A minibinder against a Rieske (2Fe-2S) protein

The target is a Rieske (2Fe-2S) protein from the Rhizobium/Agrobacterium group: MTSPLDVFVPHYTIYLNDFNNIEINAKDGRKTLAEYLVCSEDEIADGGRKVVACGEREIGIFRVKGALHAWHNMCPHRQGPICQGRIYPEVVEPVDDKGEVRTLQYNEENMHVACPWHGWEFNLETGRNAGPAKYRLHRAELAIREGQIYVVL

The starting design is an 88-residue minibinder: SKLRKLLERILREYRKSPNDVDYDKILKKYNPTKDDLRFLLRELGREQKFPNFTEESLDRLMEEFYREYGDDYEPNQLFNYFVYMLGR

Here is the predicted structure of the unmutated complex.
């Protein structure tokens, strides 16, 4: 398979295979990148998601405030399928001038996904855990070519 | 040694349930260096015959991890990333 299909990437040869996969190889022969065709960018509505297989990885692609964010489907807690989780607005606990927690509120500017295994929540834009812990989702890179979304691994 | 005992515990817990190892708890009172962590990951990948584990893939994984996270991470983050990337 030596016929690149409508795509040019400097210093790389791109191949399409029967499974909508694109493999990008560095000129020194080291395989460092692969691109996986997902869908048209307008197929993922705001607040929506698409979870796709990219080789042996699963990637969740979410649209948040018009922008696409892609995350590996692996919760750093216990490897749960985070991208299958429900999306919630951030829950905040406002504290009054006496240091007491008031009625819970929602911050709809910060949408989170909650892991279905143990309920850990992560901000969909930053990938950071909602609590004070140092946990983060692992970001997957996206490329947009002619209105099509590709996952780059 | 203490590092080898930690390794034995990691291996025992992993064999019992690969997706239910609490690396944070195992390493709670041990402040492992980056070299200690590389040793533990290497031995885990070697002992479990991870299909994508090589010395090169381990080195690349650790370089990428520290570029992304610096020193701001918990052991579960590193180990679960390792298992996800090289053990599946």

The site is mostly loops. The binder's fifth helix supplies the middle of the interface, laying Q77, N80, Y81, V83, Y84 and M85 across target R57, H72, M74, P76, H77, Q79 and H138. Binder Y69, D72 and E74, just ahead of that helix, meet the target stretch from K134 to H138. Earlier in the binder chain, D20 and D22 form salt bridges with target R78, and D24 hydrogen-bonds to target Y135. All structures and outcomes here are computed, with nothing measured at the bench.

Round 1. The D20W variant is predicted to bind more weakly than the starting design. In this binder loop, the aspartate pairs with target R78. Tryptophan reaches R78 only through a backbone hydrogen bond and lies against target W117 and H118, while binder N19 loses its contact with W117. The new aromatic packing apparently does not repay those losses, and the start remains the working design.

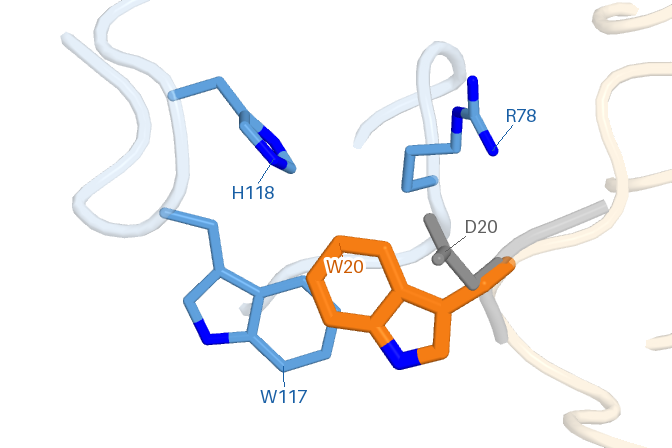
D20W beside target R78, W117 and H118, with the old side chain in gray, the new one in orange and target residues in blue. Each close-up shows one of several predicted models, with close polar atoms joined by dashes; the text goes by what most predictions agree on, which may be fewer bonds.

Round 2. With R60E/Y84T, predicted binding suffers badly. Binder R60, on the fourth helix, has no consistent partner, whereas Y84 rests on target R57, H72 and M74 and hydrogen-bonds to H72. The variant cannot be placed reliably on the target. I suspect the threonine, which is too short to cover that surface and sits less comfortably in a helix, but the pair does not isolate it. Neither change is kept.

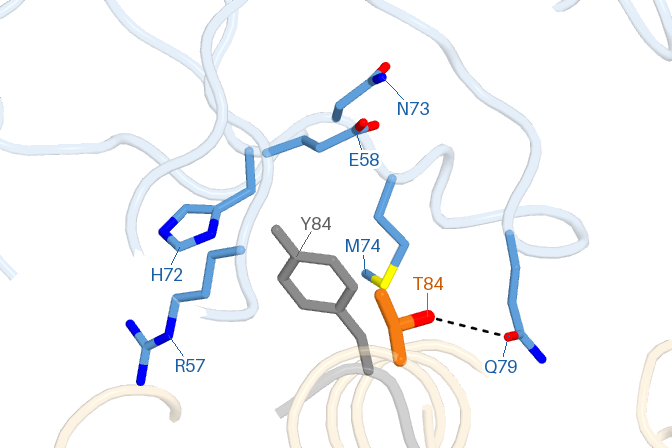
Y84T among target R57, H72, M74 and Q79.

Round 3. When N76A/Y81W is applied, the modelled hold on the target strengthens. Binder position 76 only grazes the target as either asparagine or alanine. At 81, tyrosine lies against target H138, and the larger indole extends that contact to H72 and M74. Binder E64 also picks up target R57 and H138, although Y84 gives up its R57 contact and its hydrogen bond to H72. Broader coverage of the histidine and methionine patch is a plausible reason for the gain, though the alanine may contribute. Both changes enter the working design.

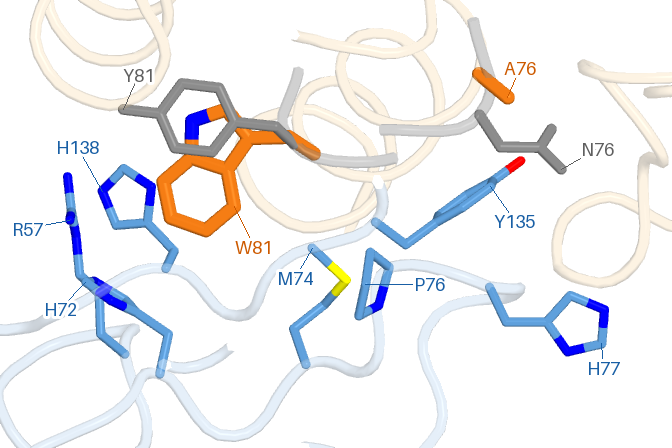
N76A/Y81W with target H72, M74, P76, Y135 and H138.

Round 4. E74D/N80Y, applied to this design, yields what is expected to be a far looser binder. Binder E74 lies along target K134 and Y135, and N80 hydrogen-bonds to target Q79 and the backbone of P76 and H77. No trustworthy arrangement emerges for the variant. Backbone hydrogen bonds demand close geometry that a bulky tyrosine probably cannot reproduce, but shortening residue 74 could also cost something. The pair is dropped.

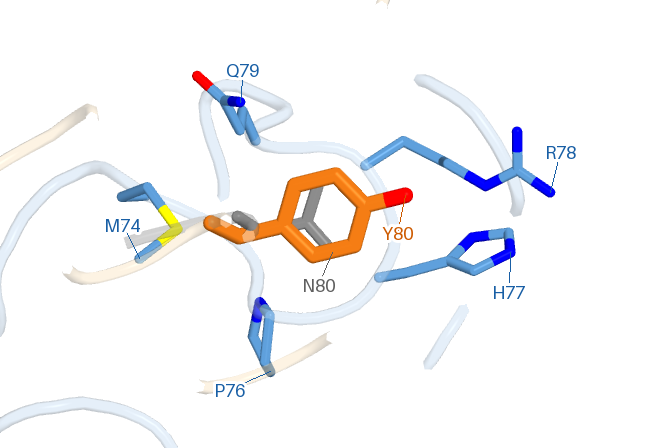
N80Y beside target P76, H77 and Q79.

Round 5. The computed binding call for E74F is a gain. Like the glutamate, the phenylalanine lies against target K134 and Y135, and binder D72 now leans on K134 too. A nearby lysine might seem to ask for an acid, but E74 makes no salt bridge there. A nonpolar ring probably suits the lysine's methylene groups and the tyrosine ring better. F74 is carried forward.

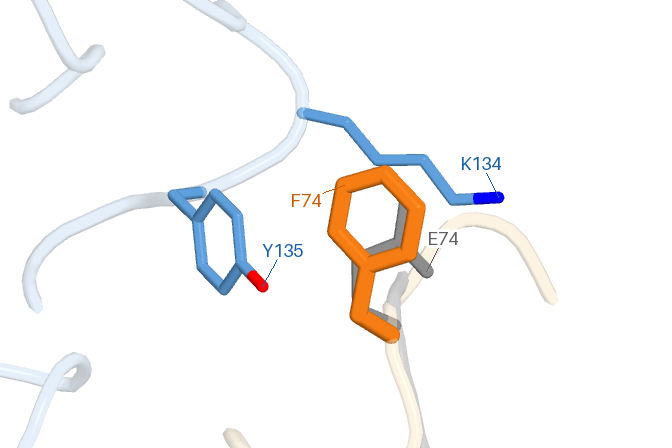
E74F next to target K134 and Y135.

Round 6. Predicted affinity after D24L is sharply reduced. The aspartate, on the binder's second helix, hydrogen-bonds to target Y135. A leucine side chain cannot do that, and the variant has no well-defined position on the target. This suggests that Y135 needs a polar partner here, although D24 might also support the binder's own fold. The aspartate stays.

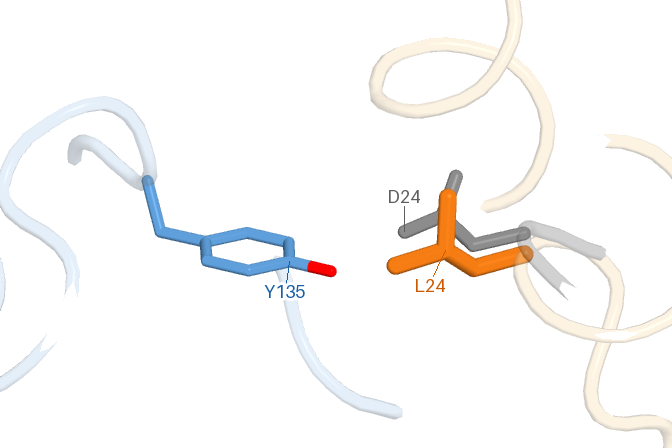
D24L near target Y135, with the variant overlaid on the earlier design's pose.

Round 7. Set against the working design, the W81Y variant is predicted to bind far more weakly. Tyrosine still touches target M74 and H138 but no longer reaches H72, and binder E64 lets go of target R57 and H138. Because binder A76 remains, this reversal isolates position 81 and shows that the tryptophan matters in its own right, presumably by spanning the whole patch. W81 is retained.

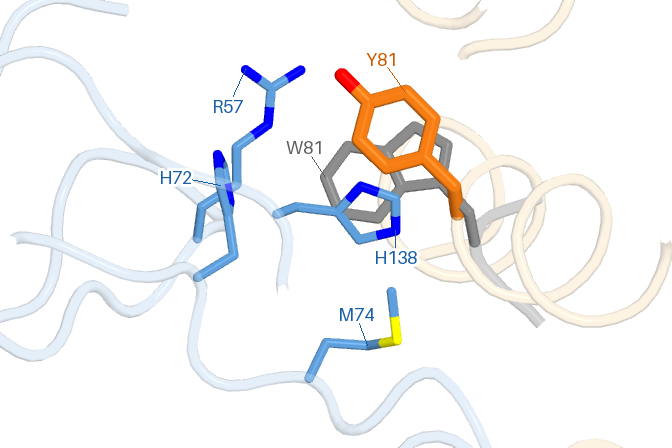
W81Y with target R57, H72, M74 and H138.

Round 8. As for Q77N, modelled binding is essentially unaffected. The binder's glutamine sits against target P76 and Y135. Asparagine keeps the P76 contact and hydrogen-bonds to target H138 and the backbone of R136. Around it, binder E64 loses target R57 and H138, while binder F65 meets H138 and D72 pairs with target R128. The exchanges seem to cancel, and the working design keeps Q77.

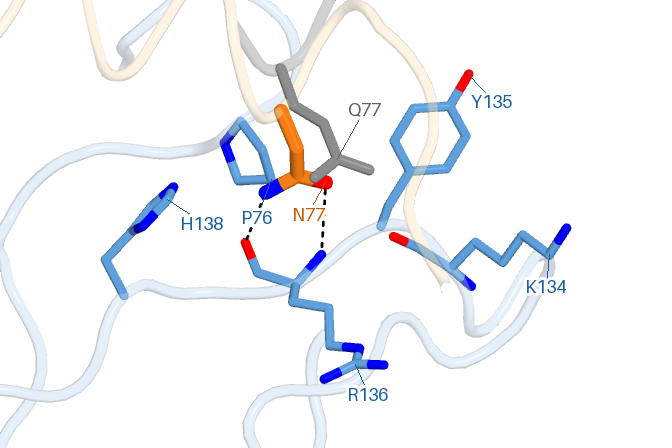
Q77N among target P76, Y135, R136 and H138.

Round 9. When Y84G/M85F is applied, binding is expected to weaken greatly. Binder Y84 rests on target M74, which glycine hardly reaches. At 85, phenylalanine keeps the methionine's contact with target R57 and adds H72, M74 and H138, while binder E68 and Y69 lose contacts around H138. Glycine may leave a gap and loosen the helix, or F85 may crowd the patch that binder W81 already occupies. The two cannot be separated here, and both are discarded.

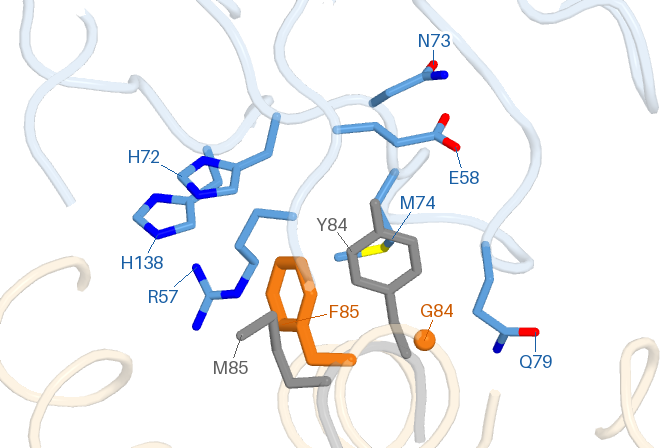
Y84G/M85F facing target R57, H72, M74, Q79 and H138.

Round 10. Y73L/F74Y yields a much looser binder in the prediction. Binder Y73 only brushes target K134 and R136, and leucine makes no lasting contact. Tyrosine at 74 keeps the phenylalanine's partners, target K134 and Y135. Binder E64 disengages, but it does so in round 8 at no evident cost, so the contacts explain little. Y73 may shape the binder loop, or the added hydroxyl at 74 may fit poorly. The working design is unchanged.

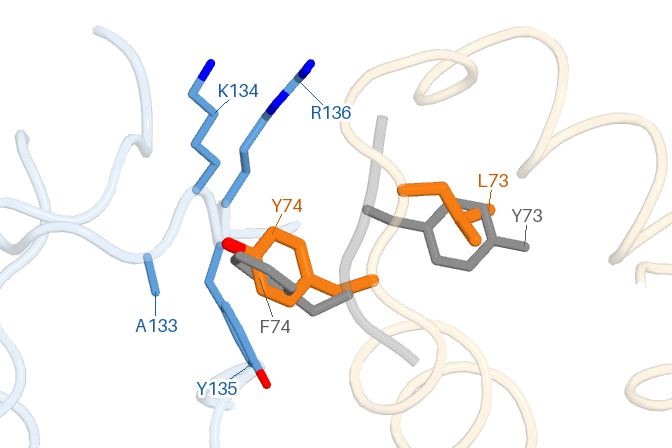
Y73L/F74Y along target A133, K134, Y135 and R136.

Round 11. For L6I/K34R, the predicted call is a gain in binding. These positions, on the binder's first and third helices, have no persistent target contact before or after. Elsewhere, binder D72 gains a salt bridge with target K134, and Q77 settles against target R136 and hydrogen-bonds to H138, while binder E64 releases target R57 and H138. A small adjustment of the helices could be responsible, but nothing directly links either change to these shifts. Both join the working design.

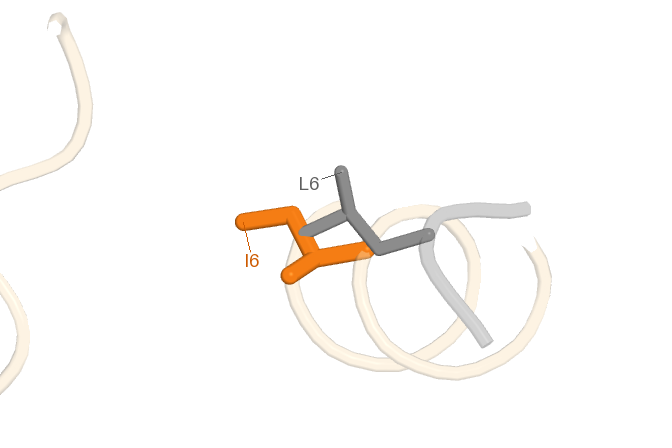
L6I in the binder, with no target residue near enough to be drawn.

Round 12. After D72Q/Y84G, computed affinity falls steeply. Binder D72 forms salt bridges with target K134 and R136, which neutral glutamine cannot do, and glycine removes the ring that covers target R57 and M74. The variant's placement is too uncertain to read contacts from. Either loss could be enough, and neither change goes forward.

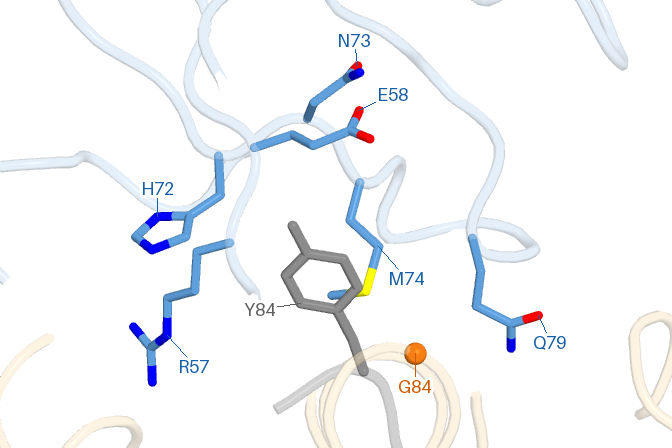
Y84G opposite target R57, H72, M74 and Q79.

Round 13. Compared with the working design, the D20N/Q77F variant is modelled as a much weaker binder. Asparagine removes the charge with which binder D20 engages target R78. Phenylalanine replaces an amide that fits among target P76, R136 and H138, hydrogen-bonding to H138 and the R136 backbone. With no dependable structure for the variant, the lost charge, lost hydrogen bonds and added bulk all remain possible causes. The pair is set aside.

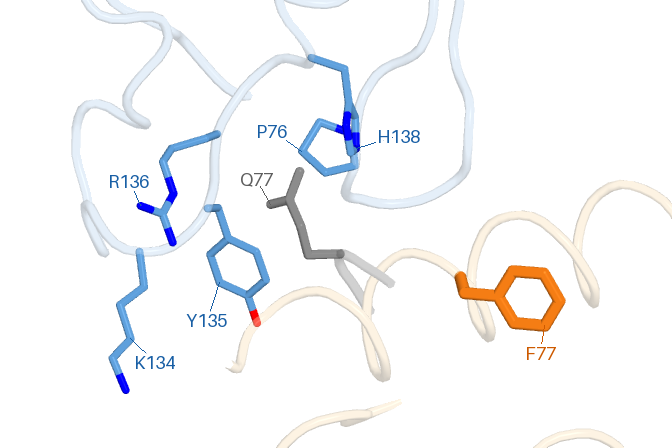
Q77F near target P76, R136 and H138, with the variant overlaid on the earlier design's pose.

Round 14. With R60E/F74L, predicted binding suffers. Binder R60 only skims target K31, whereas glutamate forms a salt bridge with it, and leucine at 74 still touches target K134 and Y135. Binder E64 even regains target R57 and H138. However, binder D22 loses its salt bridge to target R78, D72 its packing against target K134, and Q77 its hydrogen bond to the target R136 backbone. Leucine may be a poor substitute for a flat ring, or the new ion pair may shift the binder. Neither change is adopted.

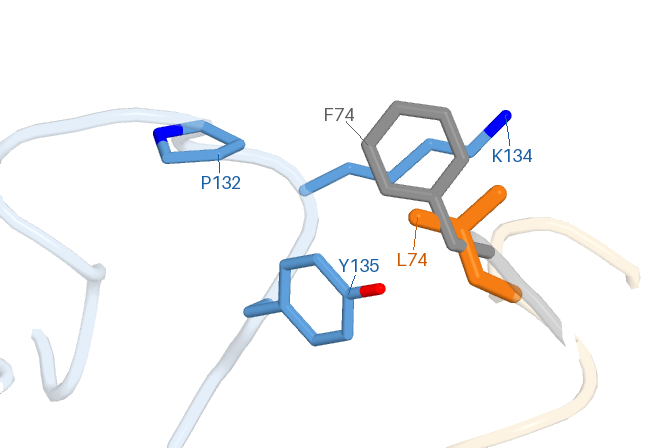
F74L beside target P132, K134 and Y135.

Round 15. When W81Y is applied to the design now carrying I6 and R34, its grip on the target is predicted to weaken greatly. Tryptophan covers target H72, M74 and H138, while tyrosine keeps only H138, and binder Q77 stops packing against target R136. As in round 7, the smaller ring seems unable to span the patch, so W81 stays.

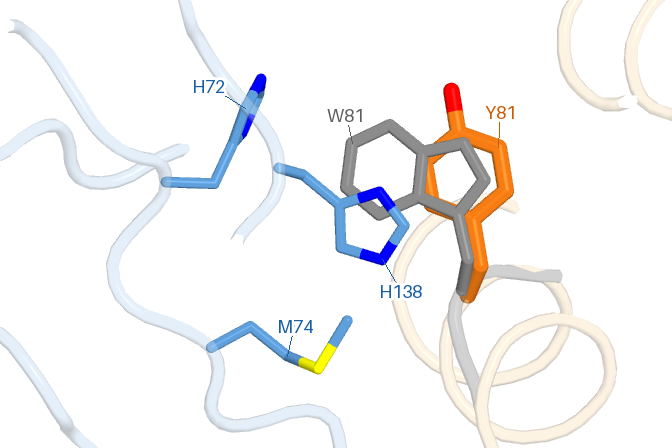
W81Y against target H72, M74 and H138.

The best design is the one from round 11, carrying L6I/K34R/E74F/N76A/Y81W. Its interface is confidently modelled, and it is predicted to bind far better than the start: SKLRKILERILREYRKSPNDVDYDKILKKYNPTRDDLRFLLRELGREQKFPNFTEESLDRLMEEFYREYGDDYFPAQLFNWFVYMLGR

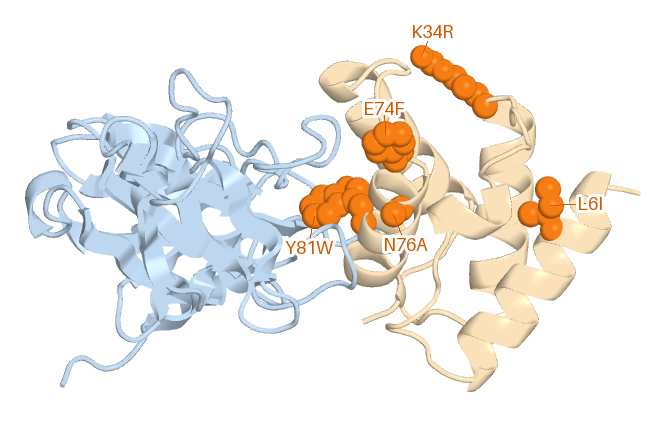
The whole final complex, with the target in pale blue, the binder in pale orange and the side chains that differ from the start as orange spheres.

The predictions favor a binder with well-fitted aromatic rings among precise polar contacts. The clearest preferences are tryptophan at 81, across target H72, M74 and H138, and phenylalanine at 74, against target K134 and Y135. Single changes also support aspartate at 20 for target R78 and at 24 for target Y135, while either glutamine or asparagine serves at 77. Evidence from paired changes is less direct, but it favors keeping binder D72 for target K134 and R136, N80 for the target backbone at P76 and H77, and Y84 over target R57 and M74.

The predictions argue against shrinking W81 to tyrosine or trading the acids at 20 and 24 for hydrophobic residues. More tentatively, they disfavor small residues at 84 and aromatic rings in place of the amides at 77 and 80. An added contact is not enough to recommend a change, since the salt bridge from binder E64 to target R57 appears in both better and worse variants.